# Fitting a helical minibinder to lumazine protein

On lumazine protein from Photobacterium phosphoreum, a hydrophobic patch of phenylalanine and leucine lies near strands bearing serine, threonine and aspartate. An 88-residue minibinder with three helices covers this surface and the neighbouring loops. Every structure and binding outcome here comes from computation, not experiment.

Target sequence: MFKGIVQGVGIIKKISKNDDTQRHGITFPKDILDSVEKDTVMLVNGCSVTVVRITGDVVYFDIDQAINTTTFRKLEVGNKVNLEVRPGFGSLLGKGALTGNIKGVATVDNITEEEDLLKVYIKIPKDLIENISSEDHIGINGVSNSIEEVSNDIICINYPKNLSITTNLGTLETGSEVNVETLNVSNEW

Starting binder: DEKKAKKLKKKIKKVRKKALKLMKKWLKSTSEKEKEKLMKKIDKKMLKIFKLKAKLGKYTGDPDEAHSLAMIRIKRDFERLKEEVAAQ

Co-folded model of the target and the binder:
């Protein structure tokens, strides 16, 4: 399990596209780069992916089955992505742990800032919204947080304002697509 | 390749069993120092399981899905273990 706490932000450096797959090369911050090697499994924008190659500060991933269910299909060179390396036992003890199993893509409806909060309103696809309630935890681009409010198909999440700097949440605007991991997975039992 | 996958599955089972034993000790411990030491050991076992699952996924077709399923399995096993310890 991952904590759902972003450890750093990478920058898409290269994308190589094939029919069913894409290879993404992502420039990593130094402190995270030291924590990864070939075959490391980690979260990129909340999606579980495996390191296939490292060249300098660029870490490569092959995205195949996740292309159609995540934002990877539409990412471009220069885009920022959230990184979390190393699952830990501590994540099993808290709420909001993430598996890296992205359930779908949602769209930002609105963003407002308050003194200490970044309020993000997200329109959730119909097939996912039925399993979502206020106070549930949800993963958005690998950032786990409780849901403040649910109104029809729109959720509101109140993030600590510092996450606009330490994650790619600060790059979001109306129409931005985000990866969603819902934590209520009763049908997997 | 089928022979290598079978070896990996067997190794994963062994490491998971060791991780669960450590988790059980963690649940029963009343010492914060002991709990901290156990968490570090459990973290190492979990990391080993995830690396082995990624290798296994290369032979079975999808290493990223294999990792996600391993995480779900570990959480499920831990919740069952919590119930077991609470019943004692």
């Amino acid at each position: 399990m991952f904590k759902g706490i972003v450890q750093g932000v990478g920058i898409i450096k290269k994308i190589s596209k094939n029919d069913d797959t894409q290879r993404h090369g992502i420039t990593f911050p130094k402190d995270i780069l030291d924590s990864v090697e070939k075959d490391t499994v980690m979260l990129v924008n909340g999606c579980s992916v495996t390191v296939v190659r490292i060249t300098g500060d660029v870490v490569y991933f092959d995205i195949d089955q996740a292309i159609n269910t995540t934002t990877f299909r539409k990412l471009e060179v220069g885009n920022k992505v959230n990184l979390e390396v190393r699952p830990g036992f501590g994540s099993l003890l808290g709420k909001g742990a993430l598996t890296g199993n992205i359930k779908g893509v949602a769209t930002v409806d609105n963003i407002t800032e308050e003194e200490d909060l970044l309020k993000v309103y997200i329109k959730i696809p119909k097939d996912l919204i039925e399993n979502i309630s206020s106070e549930d935890h949800i993963g958005i681009n690998g950032v786990s947080n409780s849901i403040e409010e649910v109104s029809n198909d729109i959720i509101c999440i109140n993030y600590p304002k510092n996450l606009s700097i330490t994650t790619n949440l600060g790059t979001l605007e109306t129409g931005s697509e985000v990866n969603v991991e819902t934590l209520n997975v009763s049908n997997e039992w | 390749d089928e022979k290598k996958a079978k070896k990996l599955k067997k190794k994963i089972k062994k490491v998971r069993k060791k991780a669960l034993k450590l988790m059980k000790k963690w649940l029963k411990s009343t010492s914060e120092k002991e709990k901290e030491k156990l968490m570090k050991k459990i973290d190492k076992k979990m990391l080993k399981i995830f690396k082995l699952k990624a290798k296994l996924g290369k032979y079975t077709g999808d290493p990223d899905e294999a990792h996600s399923l391993a995480m779900i399995r570990i959480k499920r096993d831990f919740e069952r273990l919590k119930e077991e310890v609470a019943a004692q």

Each variant mutates the best binder so far, called the reference, and is compared with it.

## 1. What do W to F at position 26 and L to D at position 47 do?

The variant ranks better and becomes the reference. In helix 1, F26 keeps tryptophan's contacts with target F89 and L93. In helix 2, D47 forms a salt bridge with target R86, which leucine only grazed. The binder also shifts, and neither mutation can be credited alone.

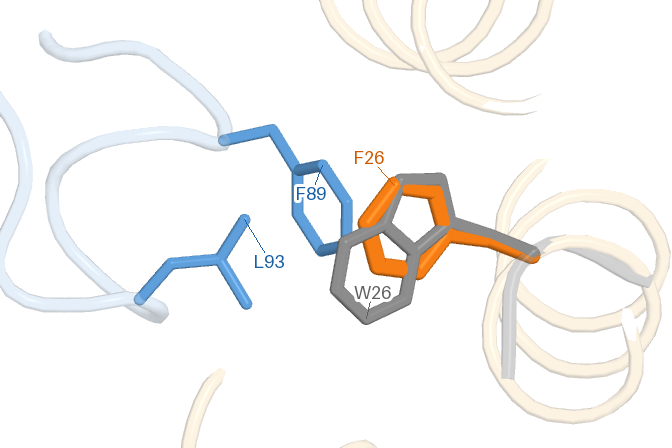
W to F at position 26 beside target F89 and L93, with the old side chain gray, the new orange and target residues blue. In every panel, a dashed line is a polar contact in that particular model; the text follows the consensus of the predictions, so the two can differ.

## 2. What about K to A at position 53, A to V at 54, D to S at 64 and K to L at 75?

The modelled interaction gets far stronger, and all four are kept. In helix 3, S64 hydrogen-bonds to the backbone and side chain of target T50, where aspartate had no lasting contact. L75 adds target M1 to its L92 contact, V54 leaves target D34 to brush D39 and V41, and position 53 stays unengaged. The binder moves again, losing its salt bridge to target R86.

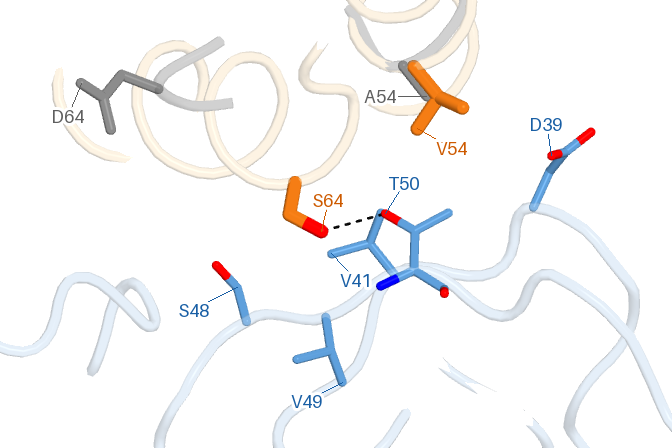
D to S at position 64 and A to V at 54, with target D39, V41 and T50.

## 3. How do S to D at position 64 and I to E at position 72 fare?

This pair ranks worse and is dropped. D64 still bonds to target T50, but the hydrogen bond from its own backbone disappears. E72 gains bonds to target N101 and K103 while approaching the negative E181. Either new charge could be responsible.

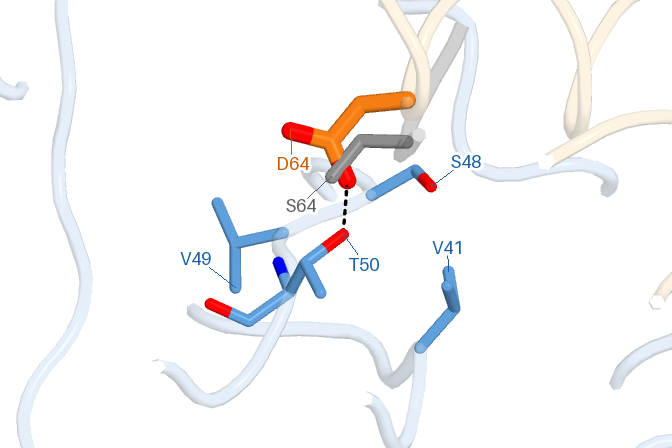
S to D at position 64, with target S48, V49 and T50.

## 4. What does S to V at position 68 change?

It is predicted to be beneficial and joins the reference. Serine hydrogen-bonded to target S48 and T99, whereas valine rests against T99 and N101. Those bonds may have done little more than replace bonds to water, making nonpolar packing the better trade.

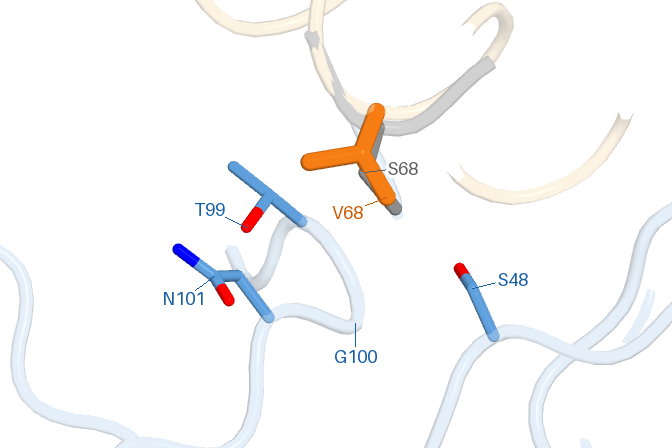
S to V at position 68, with target S48, T99 and N101.

## 5. What follows from F to Y at position 26 and I to V at position 72?

The ranking barely moves, so the reference stays. Tyrosine covers target F89 and L93 as phenylalanine did, suggesting room for a hydroxyl. Position 72 trades target W189 for T99.

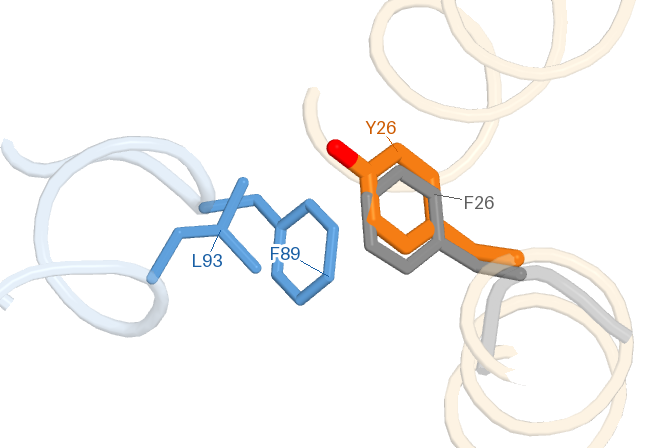
F to Y at position 26, with target F89 and L93.

## 6. How does D to H at position 43 compare?

It is predicted to be neutral and is not kept. Histidine gives up a hydrogen bond to the backbone of target F89 and only skims that region, so the bond appears dispensable.

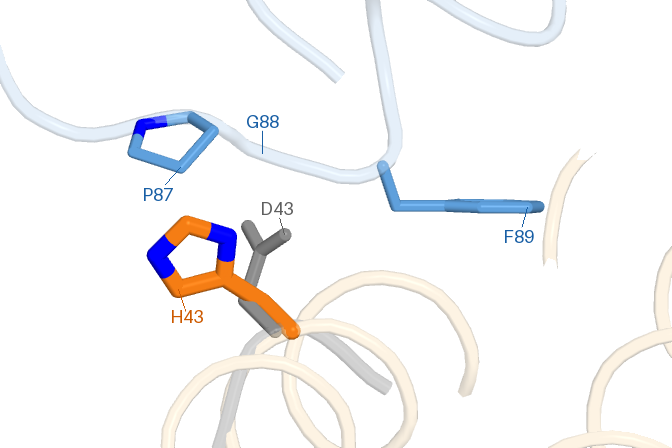
D to H at position 43, with target P87, G88 and F89.

## 7. What do I to E at position 72 and E to L at position 79 do?

Together they rank slightly better and are carried forward. E72 leaves target W189 to touch T99 and hydrogen-bond to N101. L79 reaches target V185, a hydrophobic contact that glutamate lacked. Either could supply the small gain.

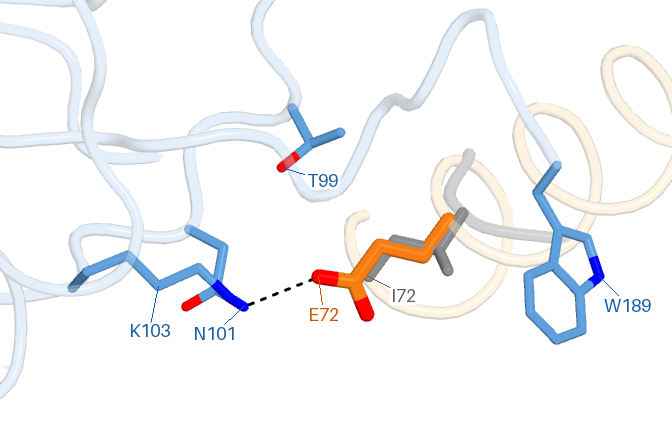
I to E at position 72, with target T99, N101 and W189.

## 8. What about I to M at position 42, V to S at 68, F to I at 78 and L to V at 79?

The modelled interaction gets far weaker, and the set is discarded. M42 still touches target F89, but binder positions 26, 46 and 78 all lose it. V79 retains target V185, while S68 undoes an earlier gain. Uncovering the target's aromatic ring plausibly adds to that cost.

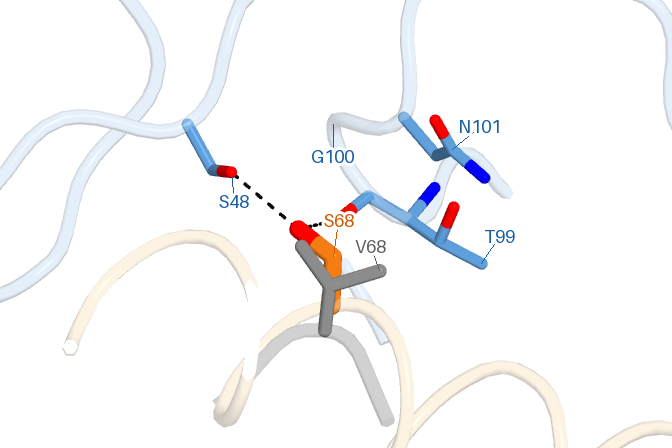
V to S at position 68, with target S48, T99 and N101.

## 9. What happens with P to K at position 63?

This mutation is expected to help slightly and is kept. Near the start of helix 3, lysine preserves proline's contact with target T50 and adds a salt bridge to target D39. Binder K58 loses its own bridge to that aspartate, which may limit the benefit.

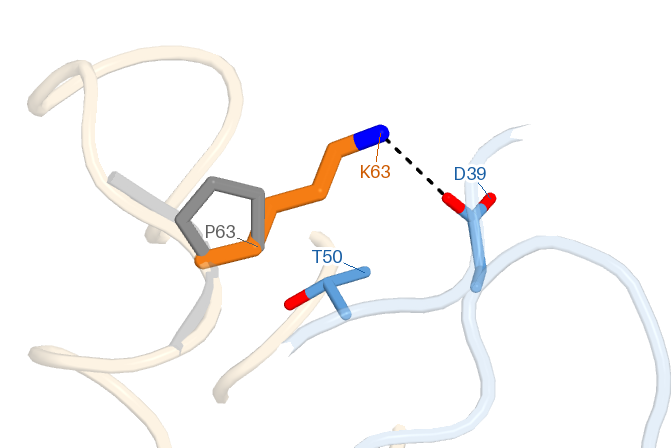
P to K at position 63, with target D39 and T50.

## 10. How does M to V at position 71 fare?

It ranks about the same, leaving the reference unchanged. The shorter side chain loses target F2 but holds M1 and T99, which seems to be enough.

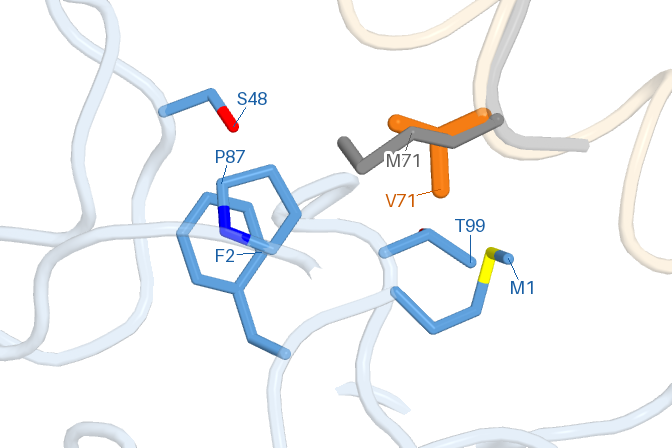
M to V at position 71, with target M1, F2 and T99.

## 11. What comes of E to I at position 2, F to Y at 50, E to N at 72 and L to E at 79?

The variant ranks far worse and is dropped. N72 loses the hydrogen bond to target N101, and E79 loses leucine's contact, now with target W189. Y50 still meets target P87, and position 2 stays off the interface. The whole binder shifts too, obscuring the cause.

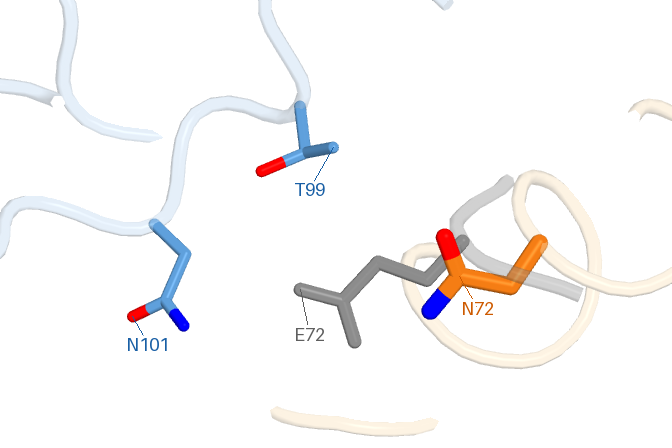
E to N at position 72, with target T99 and N101.

## 12. What do S to L at position 64 and V to H at position 68 do?

They are predicted to be deleterious and are left behind. Leucine lies against target V41, S48 and V49, but has no hydroxyl to replace serine's hydrogen bonding. H68 exchanges target N101 for T99 and W189. These sites may prefer small side chains.

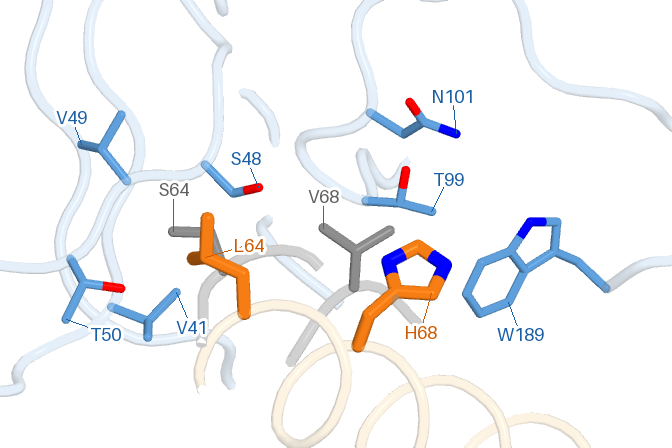
S to L at position 64 and V to H at 68, with target S48, T50, T99 and N101.

## 13. What about M to K at position 39, K to I at 63, E to I at 72 and L to E at 79?

The net effect is predicted to be neutral, and none is kept. The mutated residues lose contacts with target L93, D39 and N101. However, binder K58 takes over the salt bridge and I72 replaces L79 against target W189, perhaps compensating.

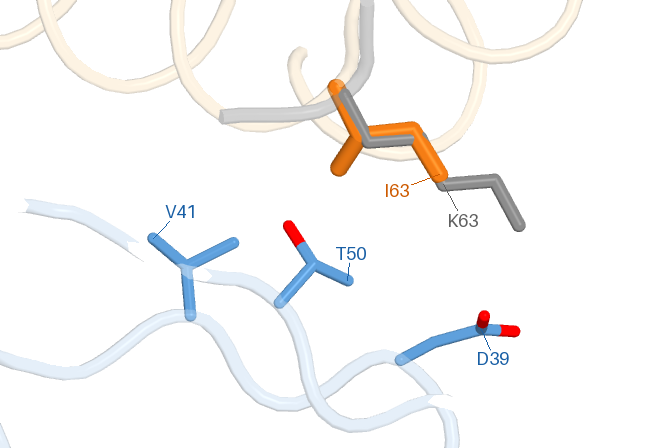
K to I at position 63, with target D39, V41 and T50.

## 14. How do L to F at position 79 and E to A at position 83 compare?

The modelled interaction is essentially unchanged, and the reference stands. Position 79 moves from target W189 to V185, swapping hydrophobic partners. A83 gives up only a glancing contact with target E188.

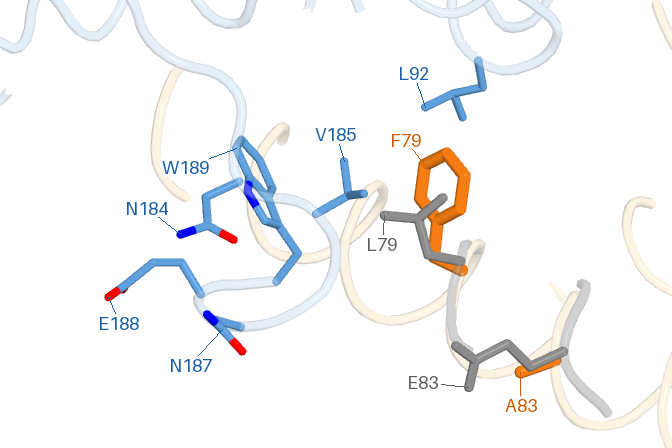
L to F at position 79 and E to A at 83, with target V185, E188 and W189.

## 15. What follows from F to L at position 26 and H to V at position 67?

The pair is expected to hurt and is not adopted. L26 reaches target F89 but no longer L93, while V67 keeps histidine's contact with target V41. Losing the broad ring at position 26 is a plausible cause, though V67 may contribute.

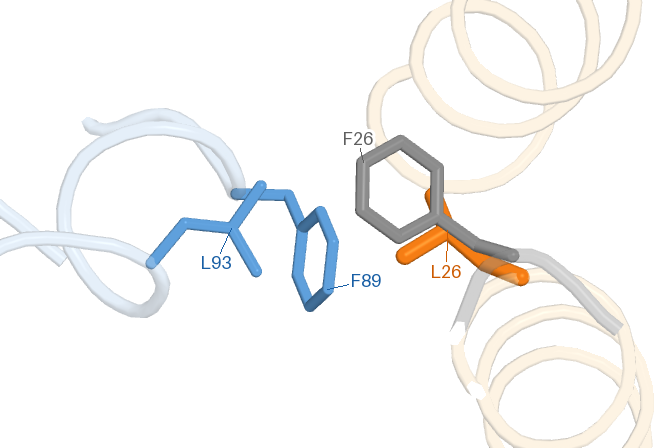
F to L at position 26, with target F89 and L93.

## 16. What does F to W at position 26 do alone?

It ranks worse, so phenylalanine stays. Tryptophan retains target F89 and L93 and adds W189, but binder M39 loses target L93. The larger ring may disturb the packing around it.

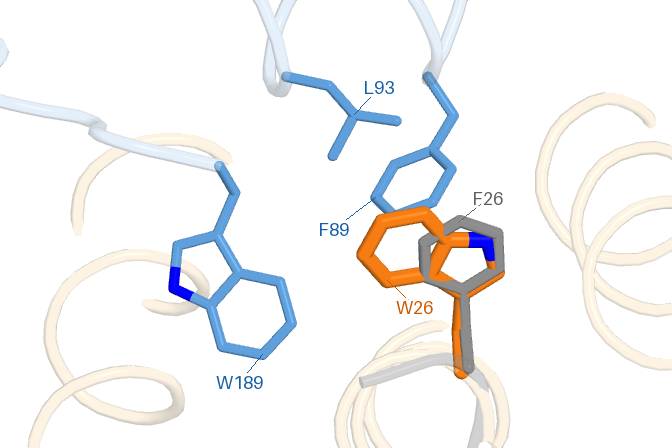
F to W at position 26, with target F89, L93 and W189.

## 17. How do M to A at position 39 and K to P at position 63 fare?

They rank about level with the reference and are not kept. A39 holds target F89 but loses L93. Proline cannot form the salt bridge to target D39, but binder K58 again steps in, possibly offsetting the loss.

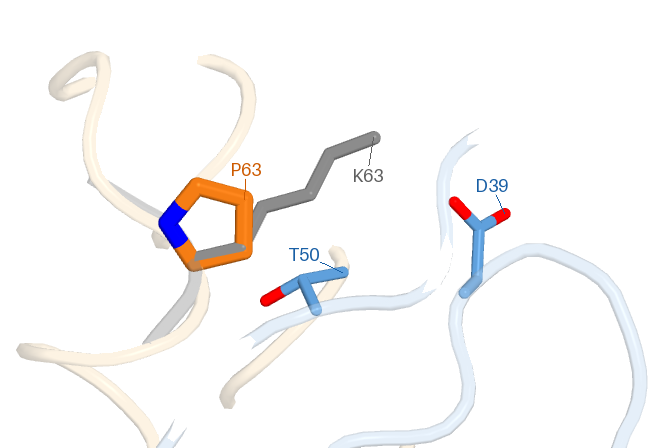
K to P at position 63, with target D39 and T50.

## 18. What happens with V to H at position 54?

The modelled interaction gets far weaker, and valine stays. Histidine adds a hydrogen bond to target D39, which valine simply touched. Yet binder K63 loses target D39 and T50, and S64 loses its bond to the T50 backbone. The extra bulk on helix 2 probably displaces these helix 3 contacts.

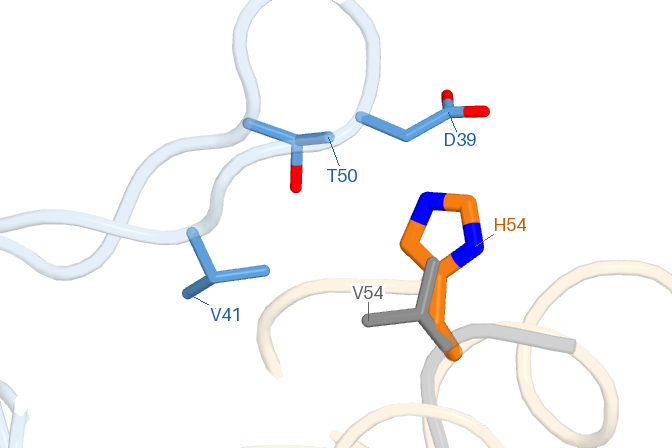
V to H at position 54, with target D39, V41 and T50.

## What does this target want from a binder?

Variant 9 is the best design overall, ranking far better than the start, with a confidently predicted interface. It carries the mutations from variants 1, 2, 4, 7 and 9.

Final binder: DEKKAKKLKKKIKKVRKKALKLMKKFLKSTSEKEKEKLMKKIDKKMDKIFKLAVKLGKYTGDKSEAHVLAMERILRDFLRLKEEVAAQ

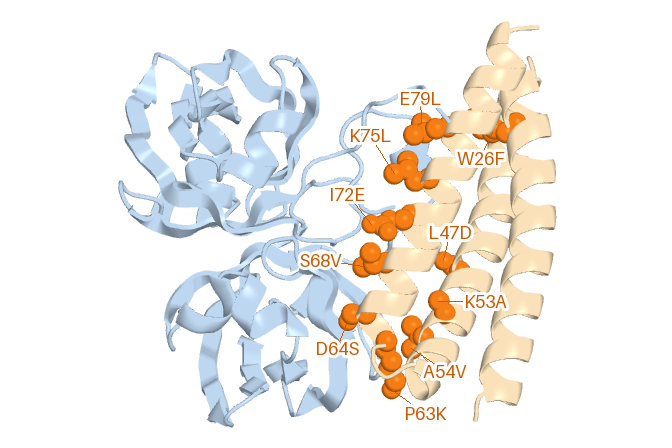
The final complex, with the target pale blue, the binder pale orange and side chains that differ from the start as orange spheres.

The predictions favor a hydrophobic cradle for target F89, L92 and L93, built from binder M23, F26, M39, I42, M46, L75 and F78. Position 26 does best with a single aromatic ring.

Along the target's strands and the nearby loop, they favor compact binder residues: valine at 54, a hydrogen-bonding serine at 64 and valine at 68. Single mutations support both valines, while serine's case rests on combined changes. K63 and the pairing of E72 with L79 offer small, apparently replaceable gains, and positions 43 and 71 each tolerate the substitution tried.

The predictions argue against histidine at binder position 54, tryptophan at 26, serine at 68 and combinations that uncover target F89. An added contact is best judged alongside the neighbouring contacts it displaces.